The target was a GyrI-like small molecule binding domain-containing protein from Lentilactobacillus, or possibly one domain of it.

Target sequence: MFNWEINEPDEYSKSEHAHFVDLTTRSYITAQGYATKHTDDPEFLRLAKAAARISKTISGGPDKDIPISGFKPYVPYPVQAVWQQDEGGERFKIWIKQPLFVDEAAFQAALEKIHFVDTKSEELHFEELAEGLEAQTINHGPVKDDSCQAFQVLNKAIQEGGFKRIRENEYREVYIDSLPVTPDSLVLVRFAISLSGQPAPDMVHN

The starting design was an 80-residue minibinder with three helices: RRRRRRDRDRERRRRLERLEERLRNLLRKIRAAAASGSPEELSKLVAQFLSVLELFRFIMRRPDDDFEQYDREERRERRR

Here is the predicted structure of the unmutated complex.
């Protein structure tokens, strides 16, 4: 059975050293909101739980009446969130990766089977997205502010690698242990980067 | 589905080509720094080279389809 934790160790690394990845387009279950308590925020946890429930329902596949052509058994991917500073708090976007054989129809079928109590189905979406080039490292426990070890490790590695951090007002957390985040949790932290010092484009001859 | 795979293969090749060009440029700068005897500059360029090489190896090792390598190993084992 395919398991991201075992079969994708470079993407979901538990190393305290920085690593560089290039994460191309995949499908994601997404939800957006605003939080003042980061990963402890009730709105964040409500939407993360709803998105994770859809993801788990989809992973049941045809045997659970979710028709998916080319389905293979897999462990559901972890919840991720992109955090962006905003006045008085943060905006967040939850991303949960889906295997390439999962499509919009599977997502809609899962929505039809779930009776949400505190969440509207219109708050959950199915999108094709790419993380792109990133630097990543582990933080022990919740990320509390920009002075945490993970941010320091990433900033140093990006500089030493000759890369440039992009979209500096945001960053990604991958909850490889689970939500809610506890002091014993590992949180994988990612900064988006670009190749800096790239050669100038060749001149076009007309 | 075949069109999507070909598009992913082309994009993977383009990403690898960009990294190869950057690695070659870093090697030229490393040779120049070694010739000029600048140990701090040489050390910085080597660190950059190793970081770009790590990213190159990540792309080389990552399958284009999430389960493609896993599926190949399963098929190989069934044929034995």
């Amino acid at each position: 059975m395919f398991n991201w934790e075992i079969n994708e160790p470079d993407e979901y690394s538990k190393s305290e050293h920085a690593h560089f990845v290039d994460l191309t387009t995949r499908s994601y279950i997404t939800a957006q909101g605003y939080a003042t308590k980061h990963t402890d925020d009730p709105e964040f946890l409500r939407l993360a739980k709803a998105a994770a429930r859809i993801s788990k329902t989809i992973s049941g596949g045809p045997d659970k009446d979710i028709p998916i052509s080319g389905f293979k058994p897999y462990v559901p991917y972890p919840v991720q969130a992109v955090w962006q500073q905003d006045e008085g708090g943060e905006r967040f976007k939850i991303w949960i990766k889906q295997p390439l054989f999962v499509d919009e129809a599977a997502f809609q079928a899962a929505l039809e089977k779930i009776h949400f109590v505190d969440t509207k189905s219109e708050e959950l979406h199915f999108e094709e997205l790419a993380e792109g080039l990133e630097a990543q490292t582990i933080n022990h426990g919740p990320v509390k502010d920009d002075s945490c070890q993970a941010f320091q490790v990433l900033n140093k590695a990006i500089q030493e690698g000759g890369f440039k951090r992009i979209r500096e007002n945001e960053y990604r957390e991958v909850y490889i242990d689970s939500l809610p985040v506890t002091p014993d949790s590992l949180v994988l932290v990612r900064f988006a980067i670009s190749l800096s010092g790239q050669p100038a484009p060749d001149m076009v001859h007309n | 589905r075949r069109r999507r795979r070909r598009d992913r293969d082309r994009e993977r090749r383009r990403r690898l080509e960009r990294l190869e060009e950057r690695l070659r440029n870093l090697l030229r700068k490393i040779r120049a720094a070694a010739a000029s005897g600048s140990p701090e500059e040489l050390s910085k360029l080597v660190a950059q080279f190793l970081s770009v090489l790590e990213l190159f190896r990540f792309i080389m090792r990552r399958p284009d389809d999430d389960f493609e390598q896993y599926d190949r190993e399963e098929r190989r084992e069934r044929r034995r």

The site centered on the target strand from His19 to Leu23, flanked by acidic Asp10 and Glu11 and by loops around Leu195. Binder helix 2 lay along this strand, helix 1 reached Asp22 and Leu195, and helix 3 met a largely hydrophobic patch of target Phe2, Tyr74, Pro99 and Phe101, edged by Lys72. All structures and effects on binding were computed, and none was measured experimentally.

The first variant, I59T, changed a helix 2 isoleucine that packed against target Asp22. It was predicted to be neutral, and the starting sequence remained the working design. Threonine kept the packing and added a hydrogen bond to Asp22, but binder Arg62 lost its salt bridge to target Glu11, which may have offset any gain.

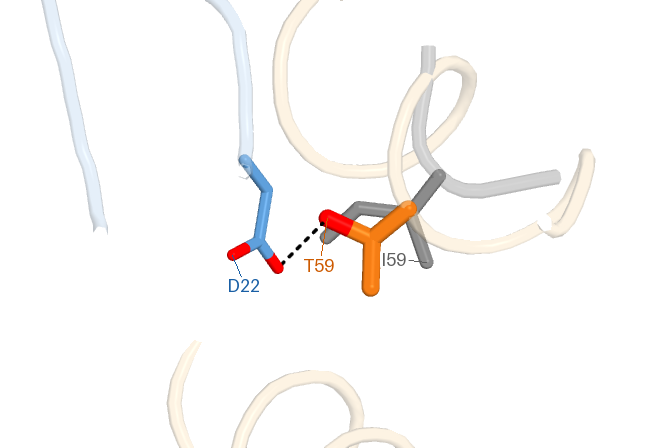
I59T beside target Asp22, with the old side chain in gray, the new one in orange and target residues in blue. Each close-up shows one of several predicted models, with close polar atoms joined by dashes; only those that persist from model to model count as bonds in the text.

F58K+D66S+F67Y altered binder Phe58, which covered target Asp10 and Val21 to Leu23; Asp66, which paired with target Arg26 near Glu8; and Phe67, which sat in the Phe2 patch. The variant ranked worse. The binder shifted, Ser66 and Tyr67 hydrogen-bonded to target Glu8 and Tyr77 respectively, and Lys58 held only a salt bridge to Asp10. Losing the aromatic cover over the strand was a plausible cause, though not tested alone.

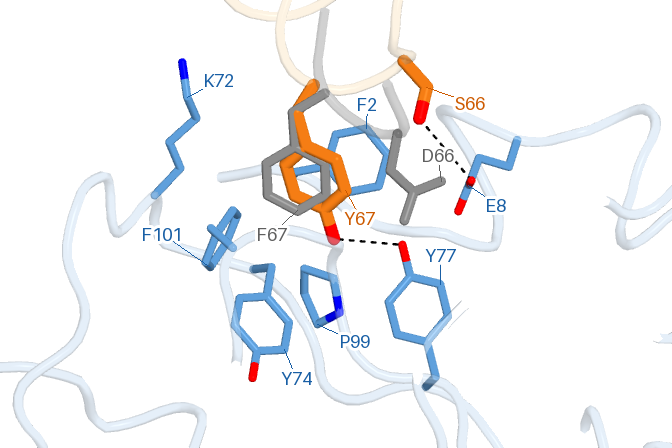
F67Y and D66S with target Phe2, Glu8, Tyr74, Tyr77 and Phe101.

In helix 1, R15Y replaced an arginine that packed on target Asp22 and formed a salt bridge with it. This mutation was expected to reduce affinity sharply. Tyrosine hardly reached Asp22, suggesting that the carboxylate needed a long, positively charged partner here.

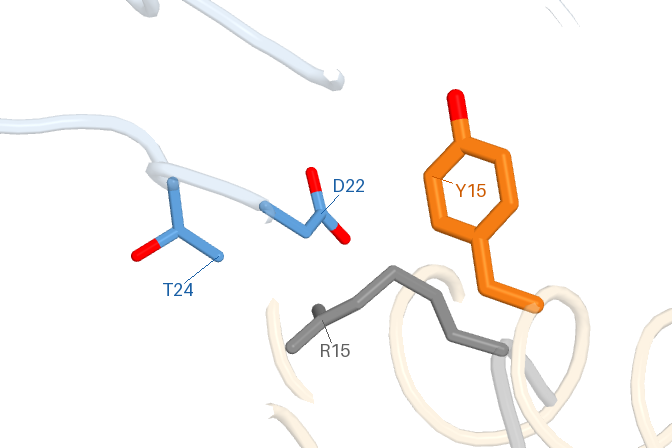
R15Y with target Asp22 and Thr24.

R61E+R62D+D71R reversed three charges. Binder Arg61, Arg62 and Asp71 had formed salt bridges with target Asp10, Glu11 and Lys72, respectively, and Arg62 also touched Leu23 and Thr24. The combination was predicted to be deleterious. All three bridges disappeared: Glu61 faced the like charge of Asp10, Asp62 had no lasting contact, and Arg71 merely packed on Lys72. The acidic edge of the site probably disfavored acidic partners.

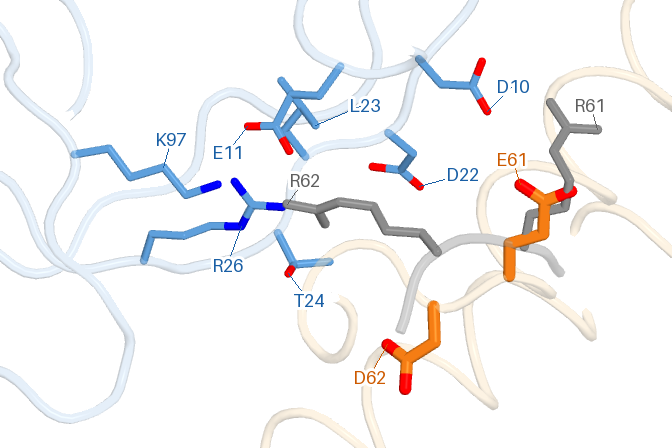
R62D and R61E near target Asp10, Glu11, Leu23 and Thr24.

Binder Arg22, in helix 1, packed on target Leu195 and hydrogen-bonded to the backbones of Gly162 and Ser196. R22H ranked about level with the working design. Histidine retained only the Leu195 contact, so those hydrogen bonds apparently contributed little.

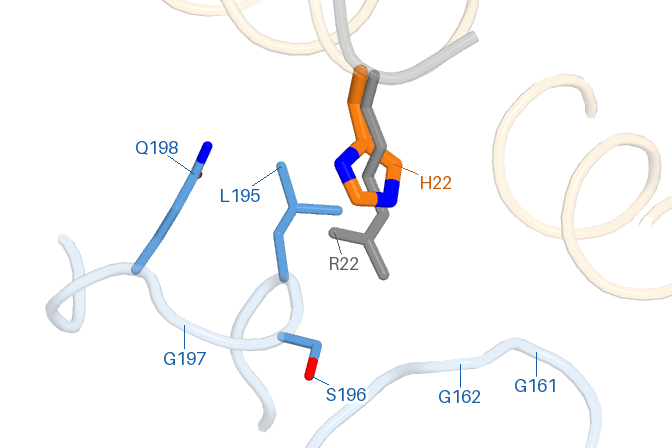
R22H with target Gly162, Leu195 and Ser196.

R8I+I59T+F67I involved all three helices. Binder Arg8 had only grazed target Leu100, Ile59 rested on Asp22, and Phe67 lay against Phe2, Lys72, Tyr74, Pro99 and Phe101. The variant was predicted to be beneficial and became the working design. Ile8 packed on Leu100, Thr59 hydrogen-bonded to Asp22, and Ile67 kept the patch contacts except Tyr74. Binder Arg4 also gained hydrogen bonds to target Ser27 and the Leu100 backbone. Since I59T alone had been neutral, the new isoleucines likely mattered, but their shares could not be separated.

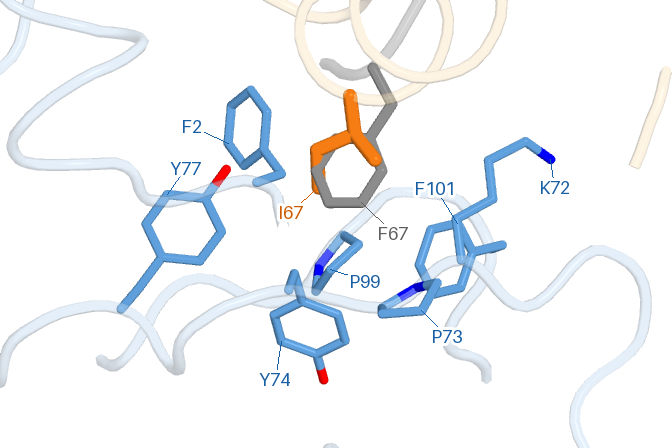
F67I among target Phe2, Lys72, Tyr74, Pro99 and Phe101.

R4L+R28N+R61K changed binder Arg4, which bonded to target Ser27, Leu100 and Glu128, along with Arg28 and Arg61, which by then only brushed target Asp202 and Asp10. It was expected neither to help nor to hurt. Leu4 packed on target Thr25, Leu100 and Glu128, Asn28 had no stable contact, and Lys61 formed a salt bridge with Asp10. Packing may have substituted for the polar bonds at position 4.

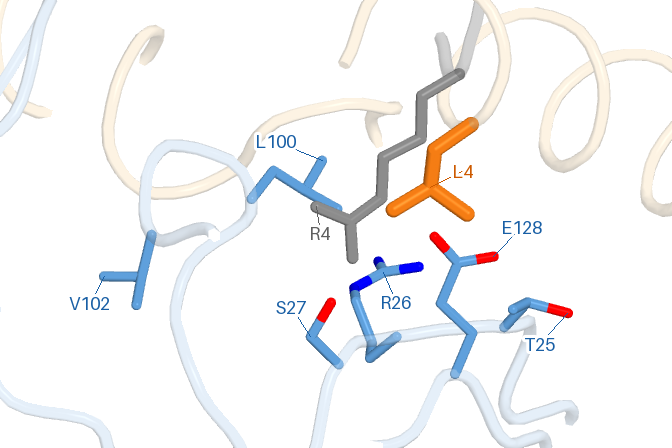
R4L with target Thr25, Ser27, Leu100 and Glu128.

T59K replaced the binder threonine that packed on and hydrogen-bonded to target Asp22. It ranked worse than the working design. Lysine formed both a salt bridge and a backbone hydrogen bond with Asp22, so the contacts did not explain the result. With isoleucine and threonine both tolerated, the position may have preferred a compact, uncharged side chain.

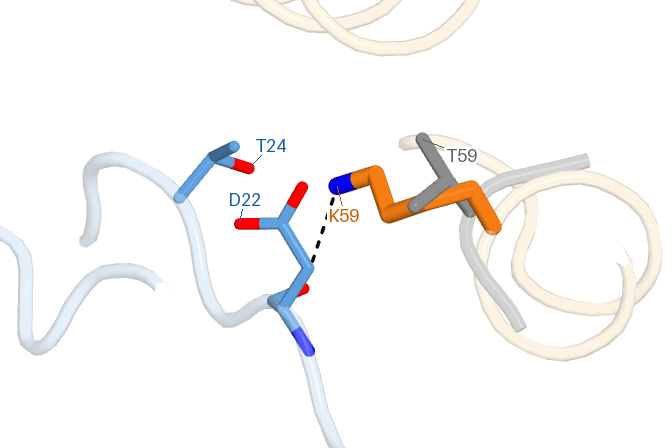
T59K with target Asp22 and Thr24.

At the start of helix 3, D66P exchanged an aspartate that touched target Phe2 and lay near the like charge of Glu8. The mutation was expected to enhance affinity and was carried forward. Proline packed on both residues, and binder Arg62 regained its salt bridge to target Glu11. Relief of charge repulsion was a likely reason, and proline, which fits well in a helix's first turn, may also have steadied the backbone.

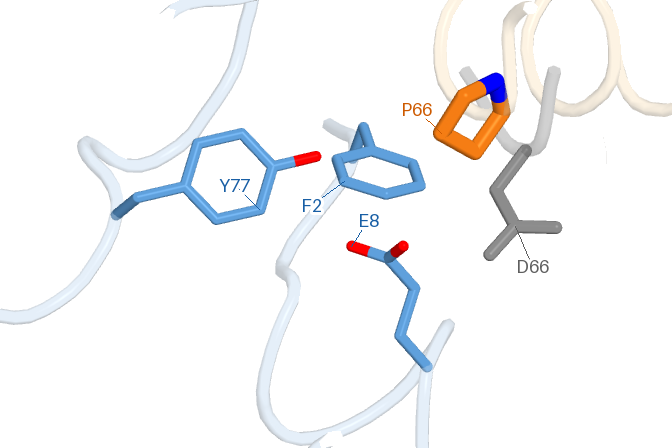
D66P with target Phe2, Glu8 and Tyr77.

R4A+I67E+E68M affected binder Arg4, with its bonds to target Ser27, Leu100, Val102 and Glu128; Ile67, in the hydrophobic patch; and Glu68, which had no regular partner. This set was expected to hurt. The binder moved, Ala4 lost contact, Met68 reached target Leu100, and Glu67 touched only Phe101. A carboxylate probably suited the patch poorly, although shortening residue 4 could also have contributed.

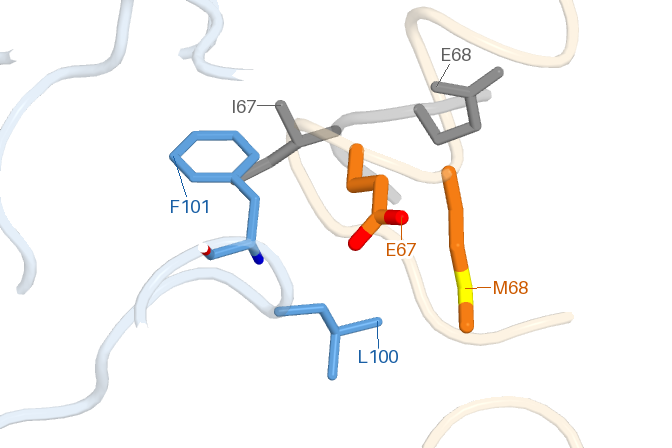
I67E and E68M near target Leu100 and Phe101, with the old binder laid onto the new pose.

In R22E+E54L+D64S, only binder Glu54 had firm contacts to give up, namely hydrogen bonds to target His19 and the Phe20 backbone. Binder Arg22 now just skimmed target Gly162 and Gly197, as Asp64 did Arg26 and Leu100. The ranking was essentially unchanged. Glu22 packed on target Leu195, Leu54 made no persistent contact, and Ser64 stayed marginal, so the Glu54 bonds seemed dispensable, at least in this combination.

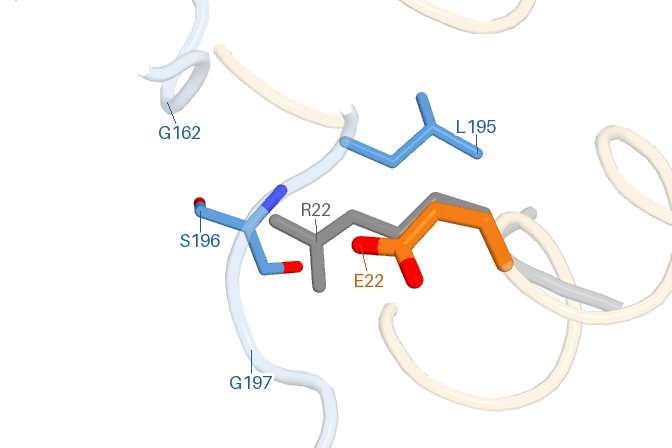
R22E with target Gly162, Leu195 and Gly197.

Binder Leu55, in the middle of helix 2, packed against target Phe20, Val21, Asp22, Leu133 and Phe163. L55N was predicted to be deleterious. Asparagine touched only Phe20, and binder Thr59 lost its hydrogen bond to Asp22. The polar amide presumably could not replace leucine on this mostly nonpolar surface.

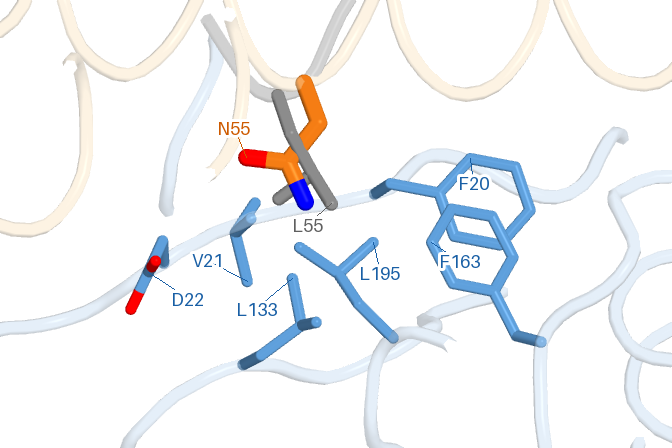
L55N with target Phe20, Val21, Asp22, Leu133 and Phe163.

R22K substituted the binder arginine lying loosely beside target Gly162 and Gly197. No real change in affinity was predicted. Lysine only grazed target Ser196, consistent with a peripheral position.

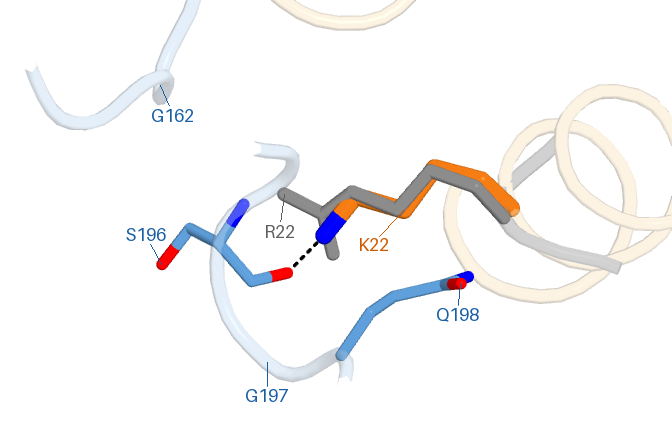
R22K with target Gly162, Ser196 and Gly197.

D71G removed the helix 3 side chain that packed on target Lys72 and formed a salt bridge with it. The variant ranked alongside the working design. Glycine made no contact, so the bridge was probably worth little, as is common for exposed ion pairs. By inference, the earlier triple charge reversal owed its penalty more to positions 61 and 62.

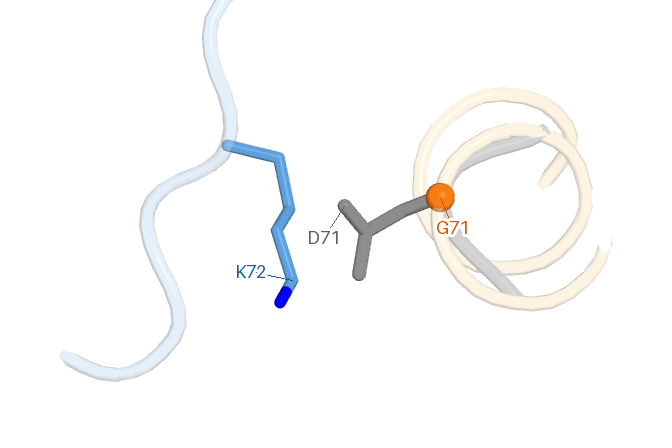
D71G with target Lys72.

R4F put an aromatic ring in place of the binder arginine bonded to target Ser27, Leu100, Val102 and Glu128. The predicted effect was neutral. Phenylalanine packed on target Thr25, Arg26, Leu100 and Glu128, while binder Arg1 took over the bonds to Ser27 and Glu128, which may have compensated.

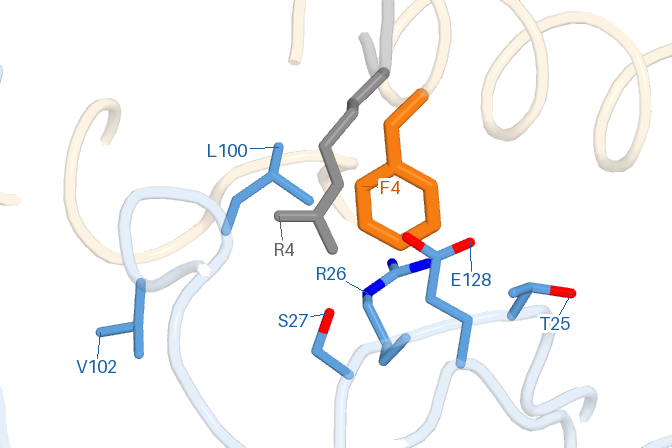
R4F with target Thr25, Arg26, Ser27, Leu100 and Glu128.

A47V+Q48Y+R57P fell within helix 2, where Gln48 packed on target Gly161 and Gly162, and Ala47 and Arg57 made only glancing contact with target Glu160 and Asp10. It was expected to reduce affinity. In a shifted pose, Val47 met target His17, Tyr48 met Ala18, Phe20, Ala157 and Glu160, and Pro57 had no steady partner. Binder Arg4 lost its bonds to target Ser27 and Leu100. A mid-helix proline may have distorted the binder, or the bulkier residues may have displaced it.

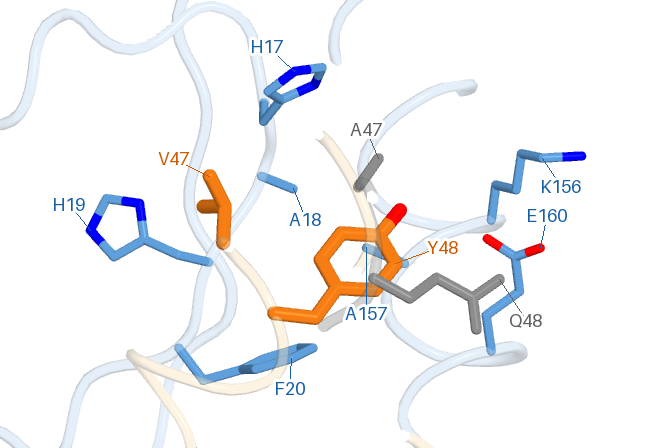
Q48Y and A47V near target His17, Ala18, Phe20 and Glu160, with the old binder laid onto the new pose.

Binder Arg75, in helix 3, sat close to the like charge of target Lys72. R75E was predicted to be neutral. Glutamate removed that pairing but formed no lasting contact, suggesting that the repulsion had been weak.

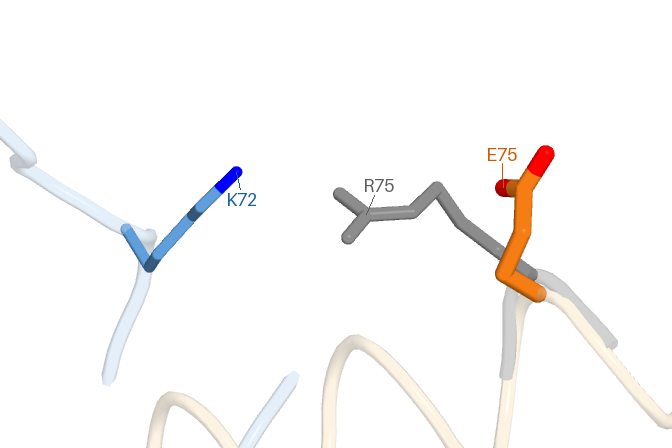
R75E with target Lys72.

R22A trimmed the binder arginine near target Gly162 and Gly197 to a methyl group. It ranked neither better nor worse. Alanine scarcely touched target Leu195, and, taken with histidine, glutamate and lysine, indicated that neither size nor charge mattered much here.

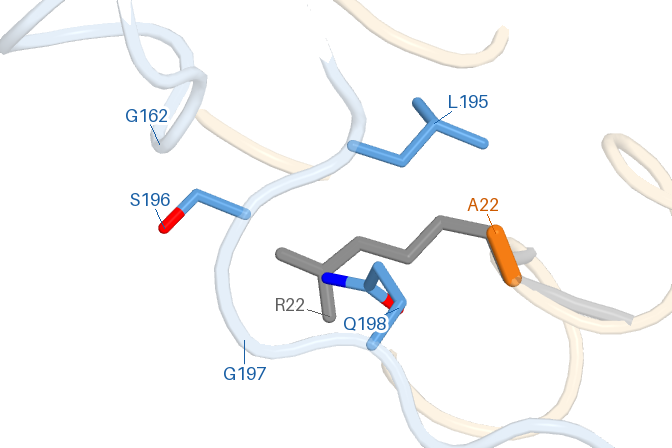
R22A with target Gly162, Leu195 and Gly197.

The best design overall carried R8I+I59T+D66P+F67I. It ranked far better than the start, and its interface was predicted with confidence.

Final sequence: RRRRRRDIDRERRRRLERLEERLRNLLRKIRAAAASGSPEELSKLVAQFLSVLELFRFTMRRPDDPIEQYDREERRERRR

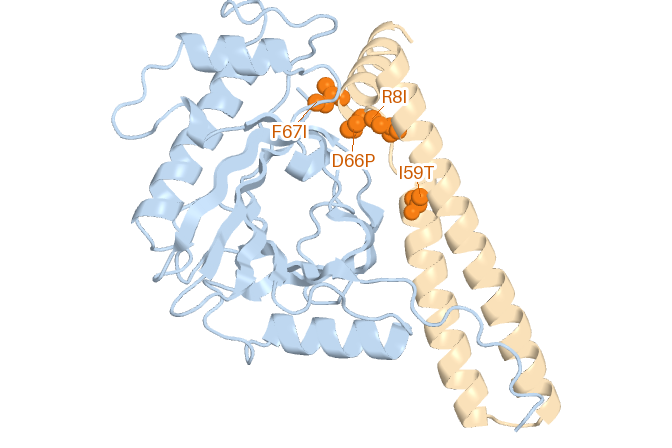
The final complex, with the target in pale blue, the binder in pale orange and side chains that differ from the start as orange spheres.

The predictions favored a binder with nonpolar anchors and a few well-placed charges. The clearest support, from single mutations, was for Arg15 opposite target Asp22, hydrophobic Leu55 against target Phe20, Leu133 and Phe163, and Pro66 rather than aspartate beside target Phe2 and Glu8. Position 59 accepted compact threonine or isoleucine. Combined mutations gave less certain support for aromatic Phe58 over the strand, Ile67 in the Phe2 patch, Ile8 near target Arg26 and Leu100, and Arg62 facing target Glu11. Binder positions 22, 71 and 75 tolerated substitution, and position 4 accepted arginine or a large hydrophobic residue.

The predictions argued against tyrosine at binder position 15, asparagine at 55 and lysine at 59. More tentatively, they disfavored charge at 58 or 67, acidic residues at 61 and 62, and a proline within helix 2 combined with added bulk at 47 and 48. An extra hydrogen bond or salt bridge was not by itself a reliable sign of better predicted binding.